User: What is the starting design, and how does it sit on its target?

Reply: It is a nanobody against a DUF1127 domain-containing protein from Rhodobacterales. The structures and effects described here come from computational prediction, and real binding may differ.

Target: MSISSTHNDTALGDLKHKFASAFQTIAESWNTYRRKRQAYTTTFAELAGLSARDLADLGFSRGDIRRVAREAAEMV

Starting nanobody: EVQLVESGGGTVQPGGSLRLSCEVSGTTDPILTMGWDRQAPGKQRELVATIIGDDVTDYADSVKGRFAISRDKDKNTVYLEMNNLKPEDTAVYYCDVELLDPNLGRLSESWGQGTQVTVSS

The predicted pose of the binder on its target:
């Protein structure tokens, strides 16, 4: 990213930087939320769609589904 | 501090129905899931039902077709409609939630104090 300081308007540049930084922080928090929510939701739905036998083949019971979904969300 | 308050428990005869409610307060963090667990005397805690969002659900095999979980998206409240109750359903029922702190990316799980459901002939 190219930074250009071709003007004598440091106060305006500082204000733009503050707004961009705050917006980036909000966007990063939203991206983190979306990523983890997606991992949790996807993992939960995939496991919830399995039969008890299929879950047991993976080493799980239905009581494990939330824990596994939580672990998936924590890894992303 | 997040608080979960269960209500609607009680004693019913076999074949009866109950509706449990759980209201979540004390947090502004988004709620990923809401659900119900139960624990009968001398047994391990058992998942009963979970809801993600408004429509993705999972049920224990022992309650599928008899219990229905639903959520009021406007009130942070989850419900469990329990129909055709059996003595095996006797337990303390706990509301649970999974929260996500969007700023820290941290997940946390909370439970209520429980409500007793007794099915006796």
């Amino acid at each position: 990213m190219s930074i250009s300081s071709t003007h004598n308007d440091t106060a305006l540049g500082d204000l733009k930087h503050k707004f961009a930084s705050a917006f980036q922080t909000i966007a990063e928090s939203w991206n983190t939320y979306r990523r983890k929510r997606q991992a949790y939701t996807t993992t939960f739905a995939e496991l919830a769609g399995l039969s008890a036998r299929d879950l047991a083949d993976l080493g799980f019971s239905r009581g494990d589904i939330r824990r596994v979904a939580r672990e998936a969300a924590e890894m992303v | 501090e997040v608080q979960l308050v269960e209500s609607g428990g009680g004693t019913v005869q076999p074949g009866g129905s109950l509706r449990l409610s759980c209201e979540v307060s004390g947090t502004t963090d988004p709620i990923l899931t809401m659900g119900w667990d139960r624990q009968a005397p001398g047994k391990q805690r058992e998942l009963v039902a979970t809801i993600i969002g408004d429509d993705v659900t999972d049920y224990a095999d022992s309650v599928k077709g008899r219990f229905a979980i639903s959520r009021d998206k406007d009130k942070n409240t989850v419900y469990l409609e329990m129909n055709n109750l059996k003595p095996e359903d006797t337990a303390v029922y706990y509301c649970d939630v999974e929260l996500l702190d969007p700023n820290l990316g941290r997940l946390s799980e909370s439970w209520g104090q429980g409500t007793q459901v007794t099915v006796s002939s």

Numbering is sequential along each chain, not an antibody scheme. The nanobody lies against target helices, with CDR1 near target Y33, R37 and Y40, CDR2 around F44, and CDR3 reaching from S29 to A73. Acidic binder residues pair with target R62, R66 and R70. Each step is compared with the baseline, the best design so far.

User: Binder S108, in CDR3, has no steady target contact. Does S108P make the nanobody stick better?

Reply: No, predicted binding is worse, and the complex has no reliable pose. Lost side-chain contacts cannot explain this, but proline may restrict the loop's backbone.

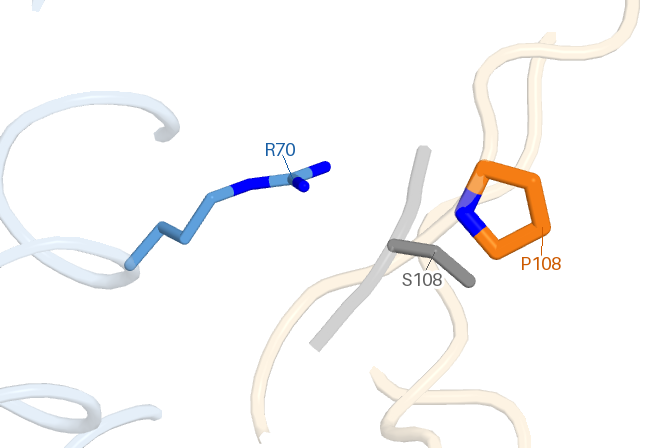
S108P near target R70, with the old side chain gray, the new one orange and target residues blue. In every panel, a dashed line is a polar contact in that particular model; some don't hold up in repeat predictions, and the text doesn't count them.

User: I52 in CDR2 touches target Y40, T41 and F44, and L107 in CDR3 touches Y40, R70 and A73. Should I expect I52V/L107G to leave binding intact or change it?

Reply: Expect a change for the worse, with no dependable placement. Both substitutions remove hydrophobic bulk, and either could be responsible.

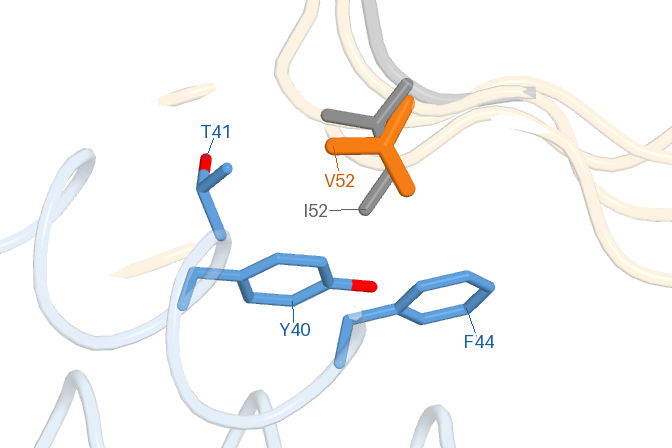
I52V laid onto the earlier pose, with target Y40, T41 and F44.

User: P30 in CDR1 rests against target Y33. Is binding enhanced by P30D?

Reply: Yes, predicted binding is greatly enhanced. D30 keeps that contact, hydrogen-bonds to Y33 and forms a salt bridge with target R37. A carboxylate likely suits this spot because it can satisfy both neighbors. P30D enters the baseline.

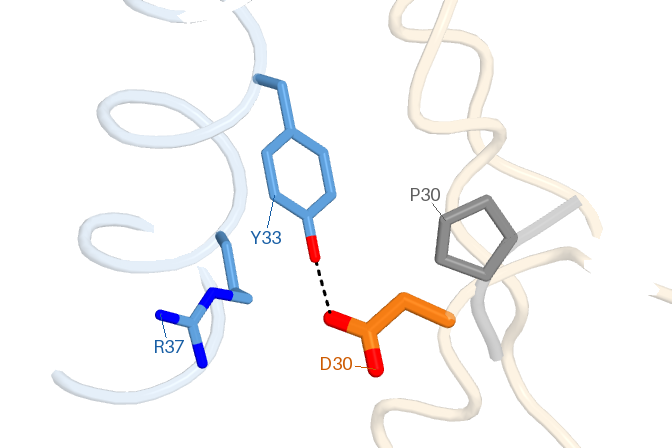
P30D with target Y33 and R37.

User: In CDR2, T50 touches target F44, while D58 touches F44 and A48 and forms a salt bridge with R62. Does T50N/D58N improve binding?

Reply: Yes, modelled binding improves. Both asparagines touch F44, and N58 trades the salt bridge for a hydrogen bond to the backbone of R62. Binder T33 also gains a hydrogen bond to target Y40. These bonds may explain the gain, though neither substitution can be credited alone. Both are carried forward.

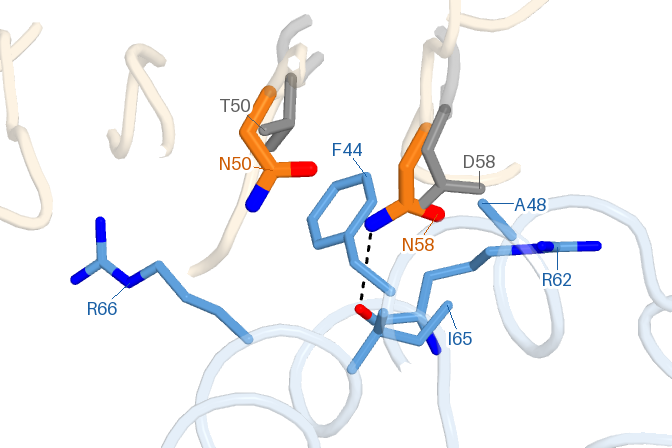
T50N/D58N with target F44, A48, R62, I65 and R66.

User: L100 in CDR3 lies against target Y33, K36 and R37. Would L100K preserve binding or change it?

Reply: The prediction is far worse, and the pose becomes uncertain. Lysine probably brings an unwelcome positive charge next to K36 and R37.

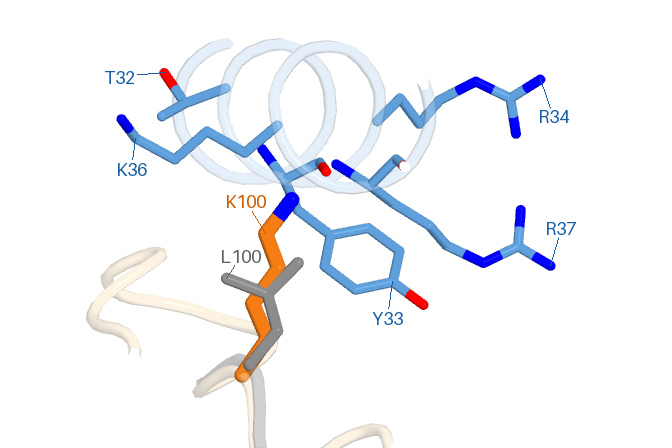
L100K laid onto the earlier pose, with target T32, Y33, R34, K36 and R37.

User: L32 in CDR1 touches target Y40. Does L32T enhance binding?

Reply: No, computed binding is sharply diminished, with no trustworthy pose. The shorter, more polar threonine may cover the aromatic ring poorly.

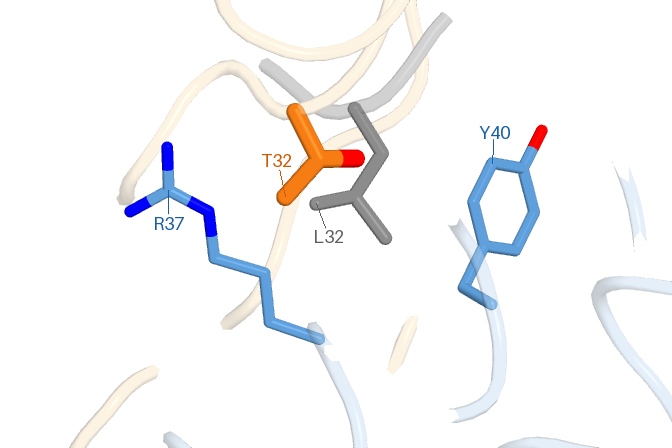
L32T with target R37 and Y40.

User: Binder N50 touches target F44. Does N50Q give a better grip?

Reply: No, predicted binding stays roughly where it was. Q50 still meets F44, so the longer amide seems to fit, although CDR3 loses contacts with target S29 and R66.

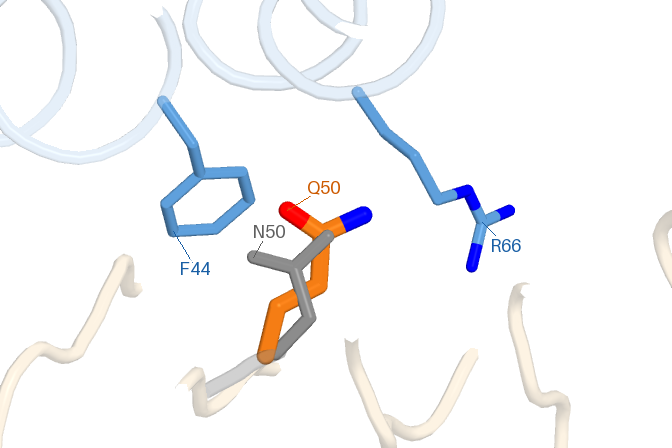
N50Q with target F44 and R66.

User: V56 in CDR2 touches target F44 and A45, and N58 touches F44 and hydrogen-bonds to the R62 backbone. Should V56F/N58F leave binding intact?

Reply: No, expect a large change for the worse. F56 meets only A45 and F58 only A48, while framework L47 loses target R62 and G63. The rings together may be too bulky to settle around F44, and the backbone hydrogen bond is gone.

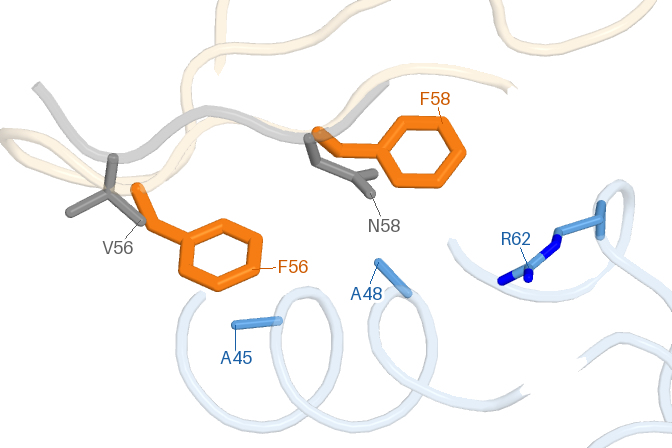
V56F/N58F with target A45, A48 and R62, the old binder laid onto the new pose.

User: Is binding enhanced by V56I, at that same contact with target F44 and A45?

Reply: No, it is essentially unaltered in the prediction. I56 touches the same residues, so the extra carbon apparently fits without adding much.

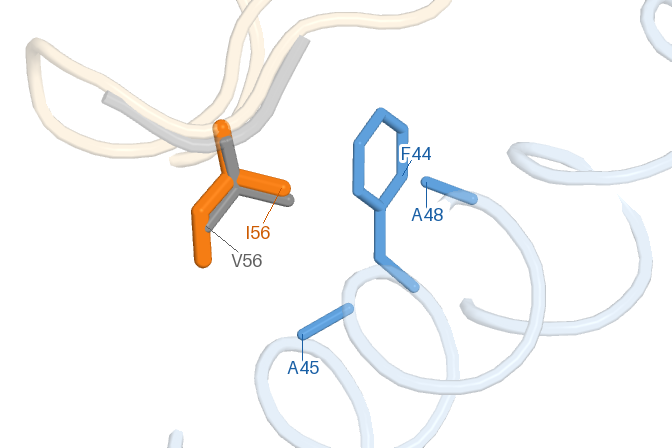
V56I with target F44, A45 and A48.

User: The backbone of N103 in CDR3 hydrogen-bonds to target S29. Does N103L make the binder stick better?

Reply: No, modelled binding is about the same. L103 keeps the bond, which presumably depends little on the side chain.

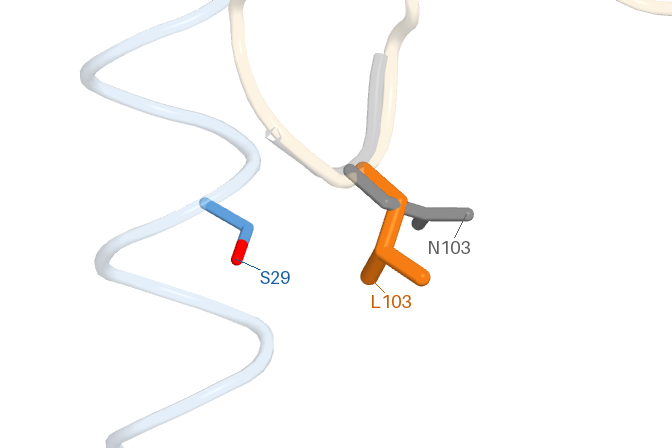
N103L with target S29.

User: E109 in CDR3 forms salt bridges with target R66 and R70. Should I expect E109N to preserve binding or change it?

Reply: Expect it to stay about intact. N109 only grazes the arginines, and binder E98 also loses its bridge to R66. These charge pairs may be worth little because water competes for them.

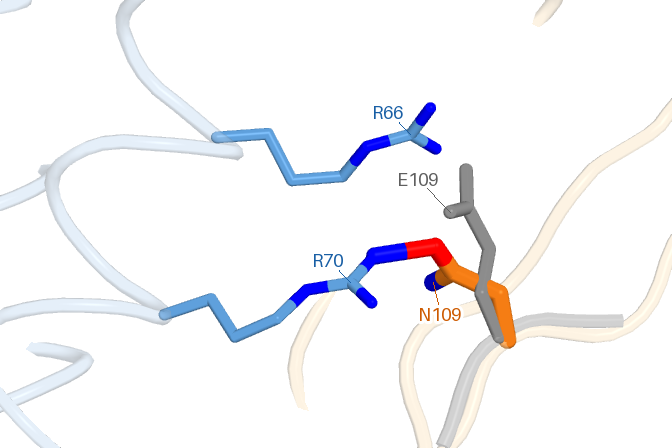
E109N with target R66 and R70.

User: Back at binder N50, against target F44, does N50D enhance binding?

Reply: No, computed binding is essentially unaltered. D50 keeps F44 and adds a salt bridge to target R66, while binder T33 loses F44. The gain and loss may offset each other.

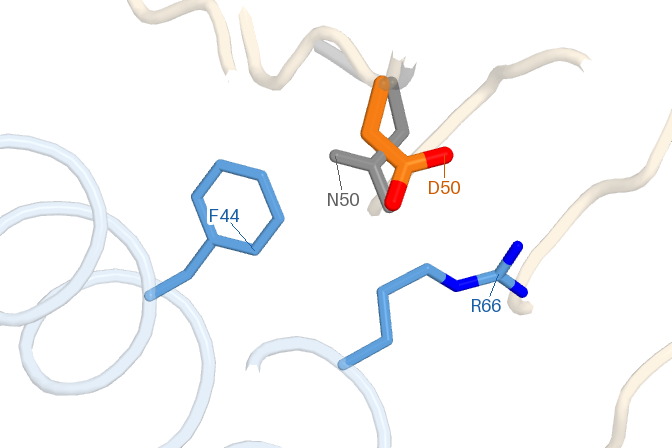
N50D with target F44 and R66.

User: Does E109Q, replacing the glutamate that bridges target R66 and R70, improve binding?

Reply: No, the prediction hardly moves. Q109 rests against R70 without a salt bridge, again suggesting that this charge is dispensable.

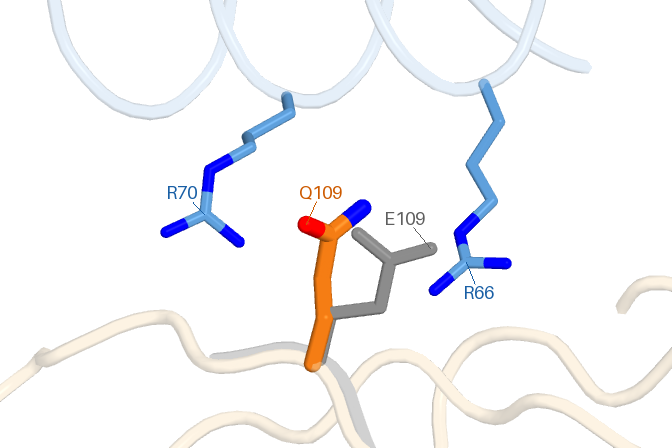
E109Q with target R66 and R70.

User: L100 touches target Y33, K36 and R37, and L107 now touches R70 and A73. Would L100H/L107Y leave binding intact or change it?

Reply: Predicted binding becomes much worse, with no reliable placement. Histidine may be too polar for its patch, or tyrosine too large, but the effects cannot be separated.

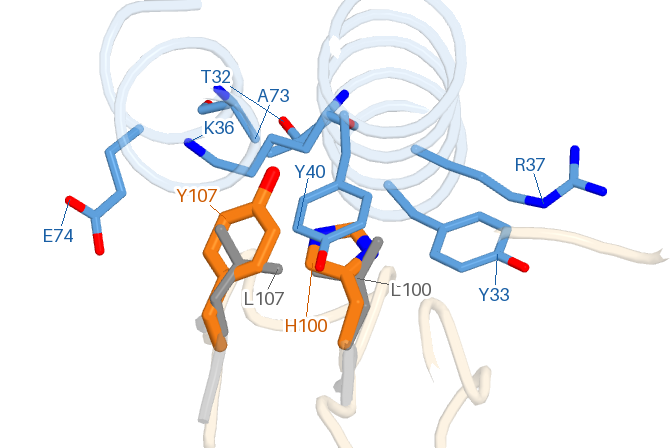
L100H/L107Y laid onto the earlier pose, with target T32, Y33, K36, R37, Y40, A73 and E74.

User: N50 touches target F44, and G105 in CDR3 only brushes T32 and K36. Is binding enhanced by N50D/G105S?

Reply: No, modelled binding is essentially unchanged. D50 keeps F44, while S105 touches T32 and K36 and hydrogen-bonds to the target backbone at S29 and Y33. The contacts do not explain why this brings no gain.

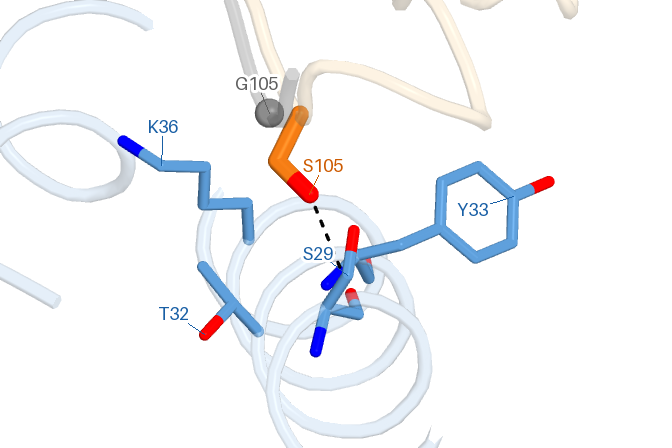
G105S with target S29, T32, Y33 and K36.

User: D30 bonds to target Y33 and R37, and V97 in CDR3 just grazes R66. Does D30M/V97R strengthen binding?

Reply: No, predicted binding is worse. Neither new residue holds a steady target contact. Losing the aspartate's bonds is a plausible cause, though an arginine near R66 may contribute.

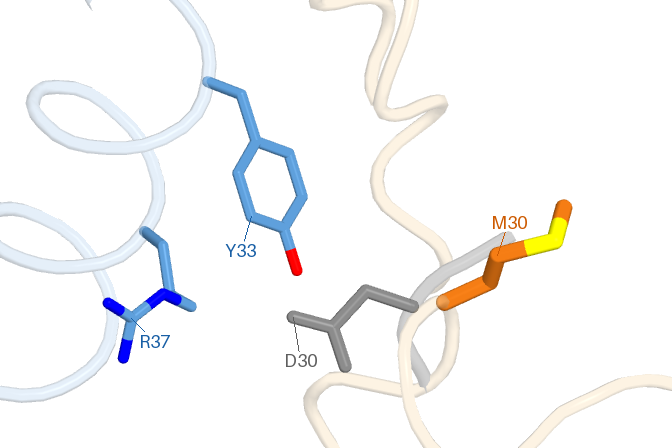
D30M with target Y33 and R37.

User: Should I expect L100F to preserve or change binding, given the leucine's contacts with target Y33, K36 and R37?

Reply: Expect it to remain about intact. F100 touches the same residues, so an uncharged ring can apparently stand in for leucine.

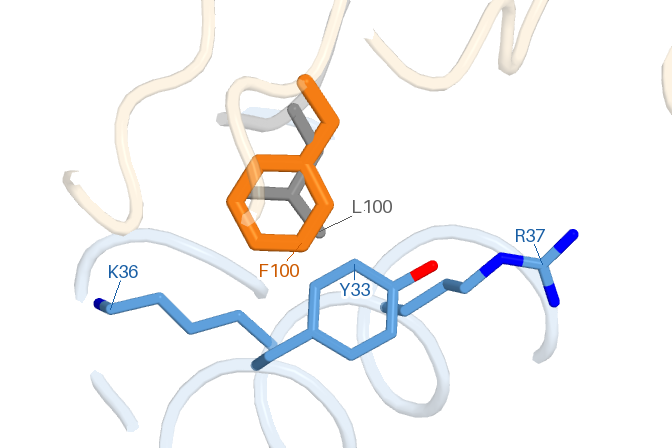
L100F with target Y33, K36 and R37.

User: Binder I52 sits against target Y40, T41 and F44. Does I52L enhance binding?

Reply: Yes, computed binding is enhanced. L52 has the same partners, and binder T33 gains a hydrogen bond to target R66, although E98 and E109 lose contacts there. Leucine branches farther from the backbone and may fit the patch better. I52L joins the baseline.

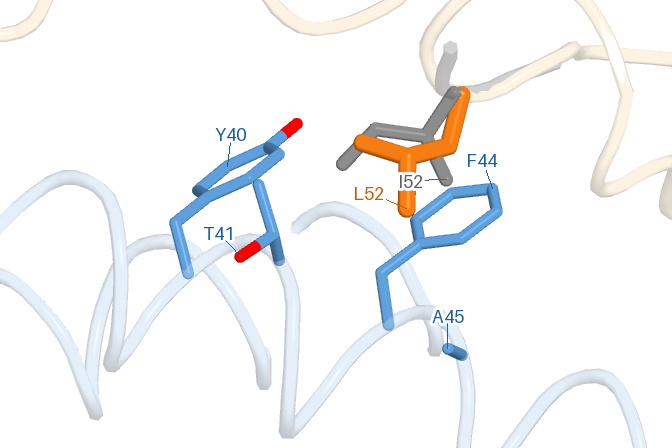
I52L with target Y40, T41, F44 and A45.

User: L100 still lies against target Y33, K36 and R37. Does L100Y make the binder stick better?

Reply: No, predicted binding stays roughly level. Y100 keeps Y33 and K36, while binder L32 picks up R37, perhaps compensating.

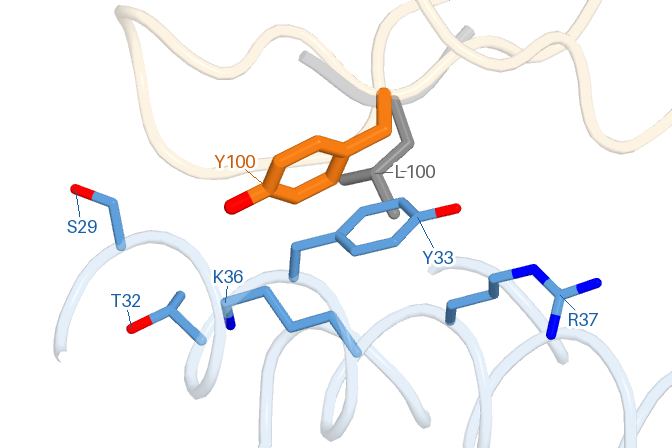
L100Y with target S29, T32, Y33, K36 and R37.

User: Which design is best overall?

Reply: P30D/T50N/I52L/D58N, which is predicted to bind far better than the start and has a confidently modelled interface.

Final nanobody: EVQLVESGGGTVQPGGSLRLSCEVSGTTDDILTMGWDRQAPGKQRELVANILGDDVTNYADSVKGRFAISRDKDKNTVYLEMNNLKPEDTAVYYCDVELLDPNLGRLSESWGQGTQVTVSS

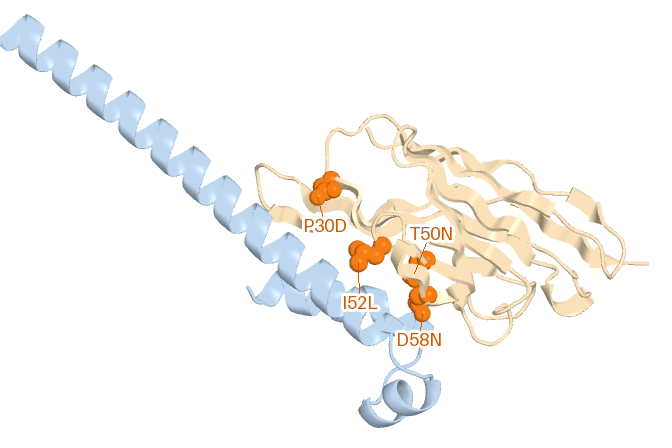
The final complex, with the target pale blue, the binder pale orange and side chains that differ from the start as orange spheres.

User: What does this target want from a binder?

Reply: The predictions favor hydrophobic cover for its aromatic residues, with well-placed polar bonds alongside. At binder position 30 they favor aspartate, meeting target Y33 and R37. They favor leucine at 32 and 52, against target Y40 and the Y40/T41/F44 patch respectively, and leucine, phenylalanine or tyrosine at 100, against Y33 and K36. Around target F44, valine or isoleucine suits binder 56, and asparagine at 58 works with asparagine, glutamine or aspartate at 50. Binder 103 and 109 appear tolerant, and an added salt bridge does not guarantee a gain.

They disfavor lysine at 100, threonine at 32, proline at 108 and paired phenylalanines at 56 and 58. Keeping leucine at 107 is prudent, although its replacements fare badly only alongside other substitutions, so its own role remains uncertain.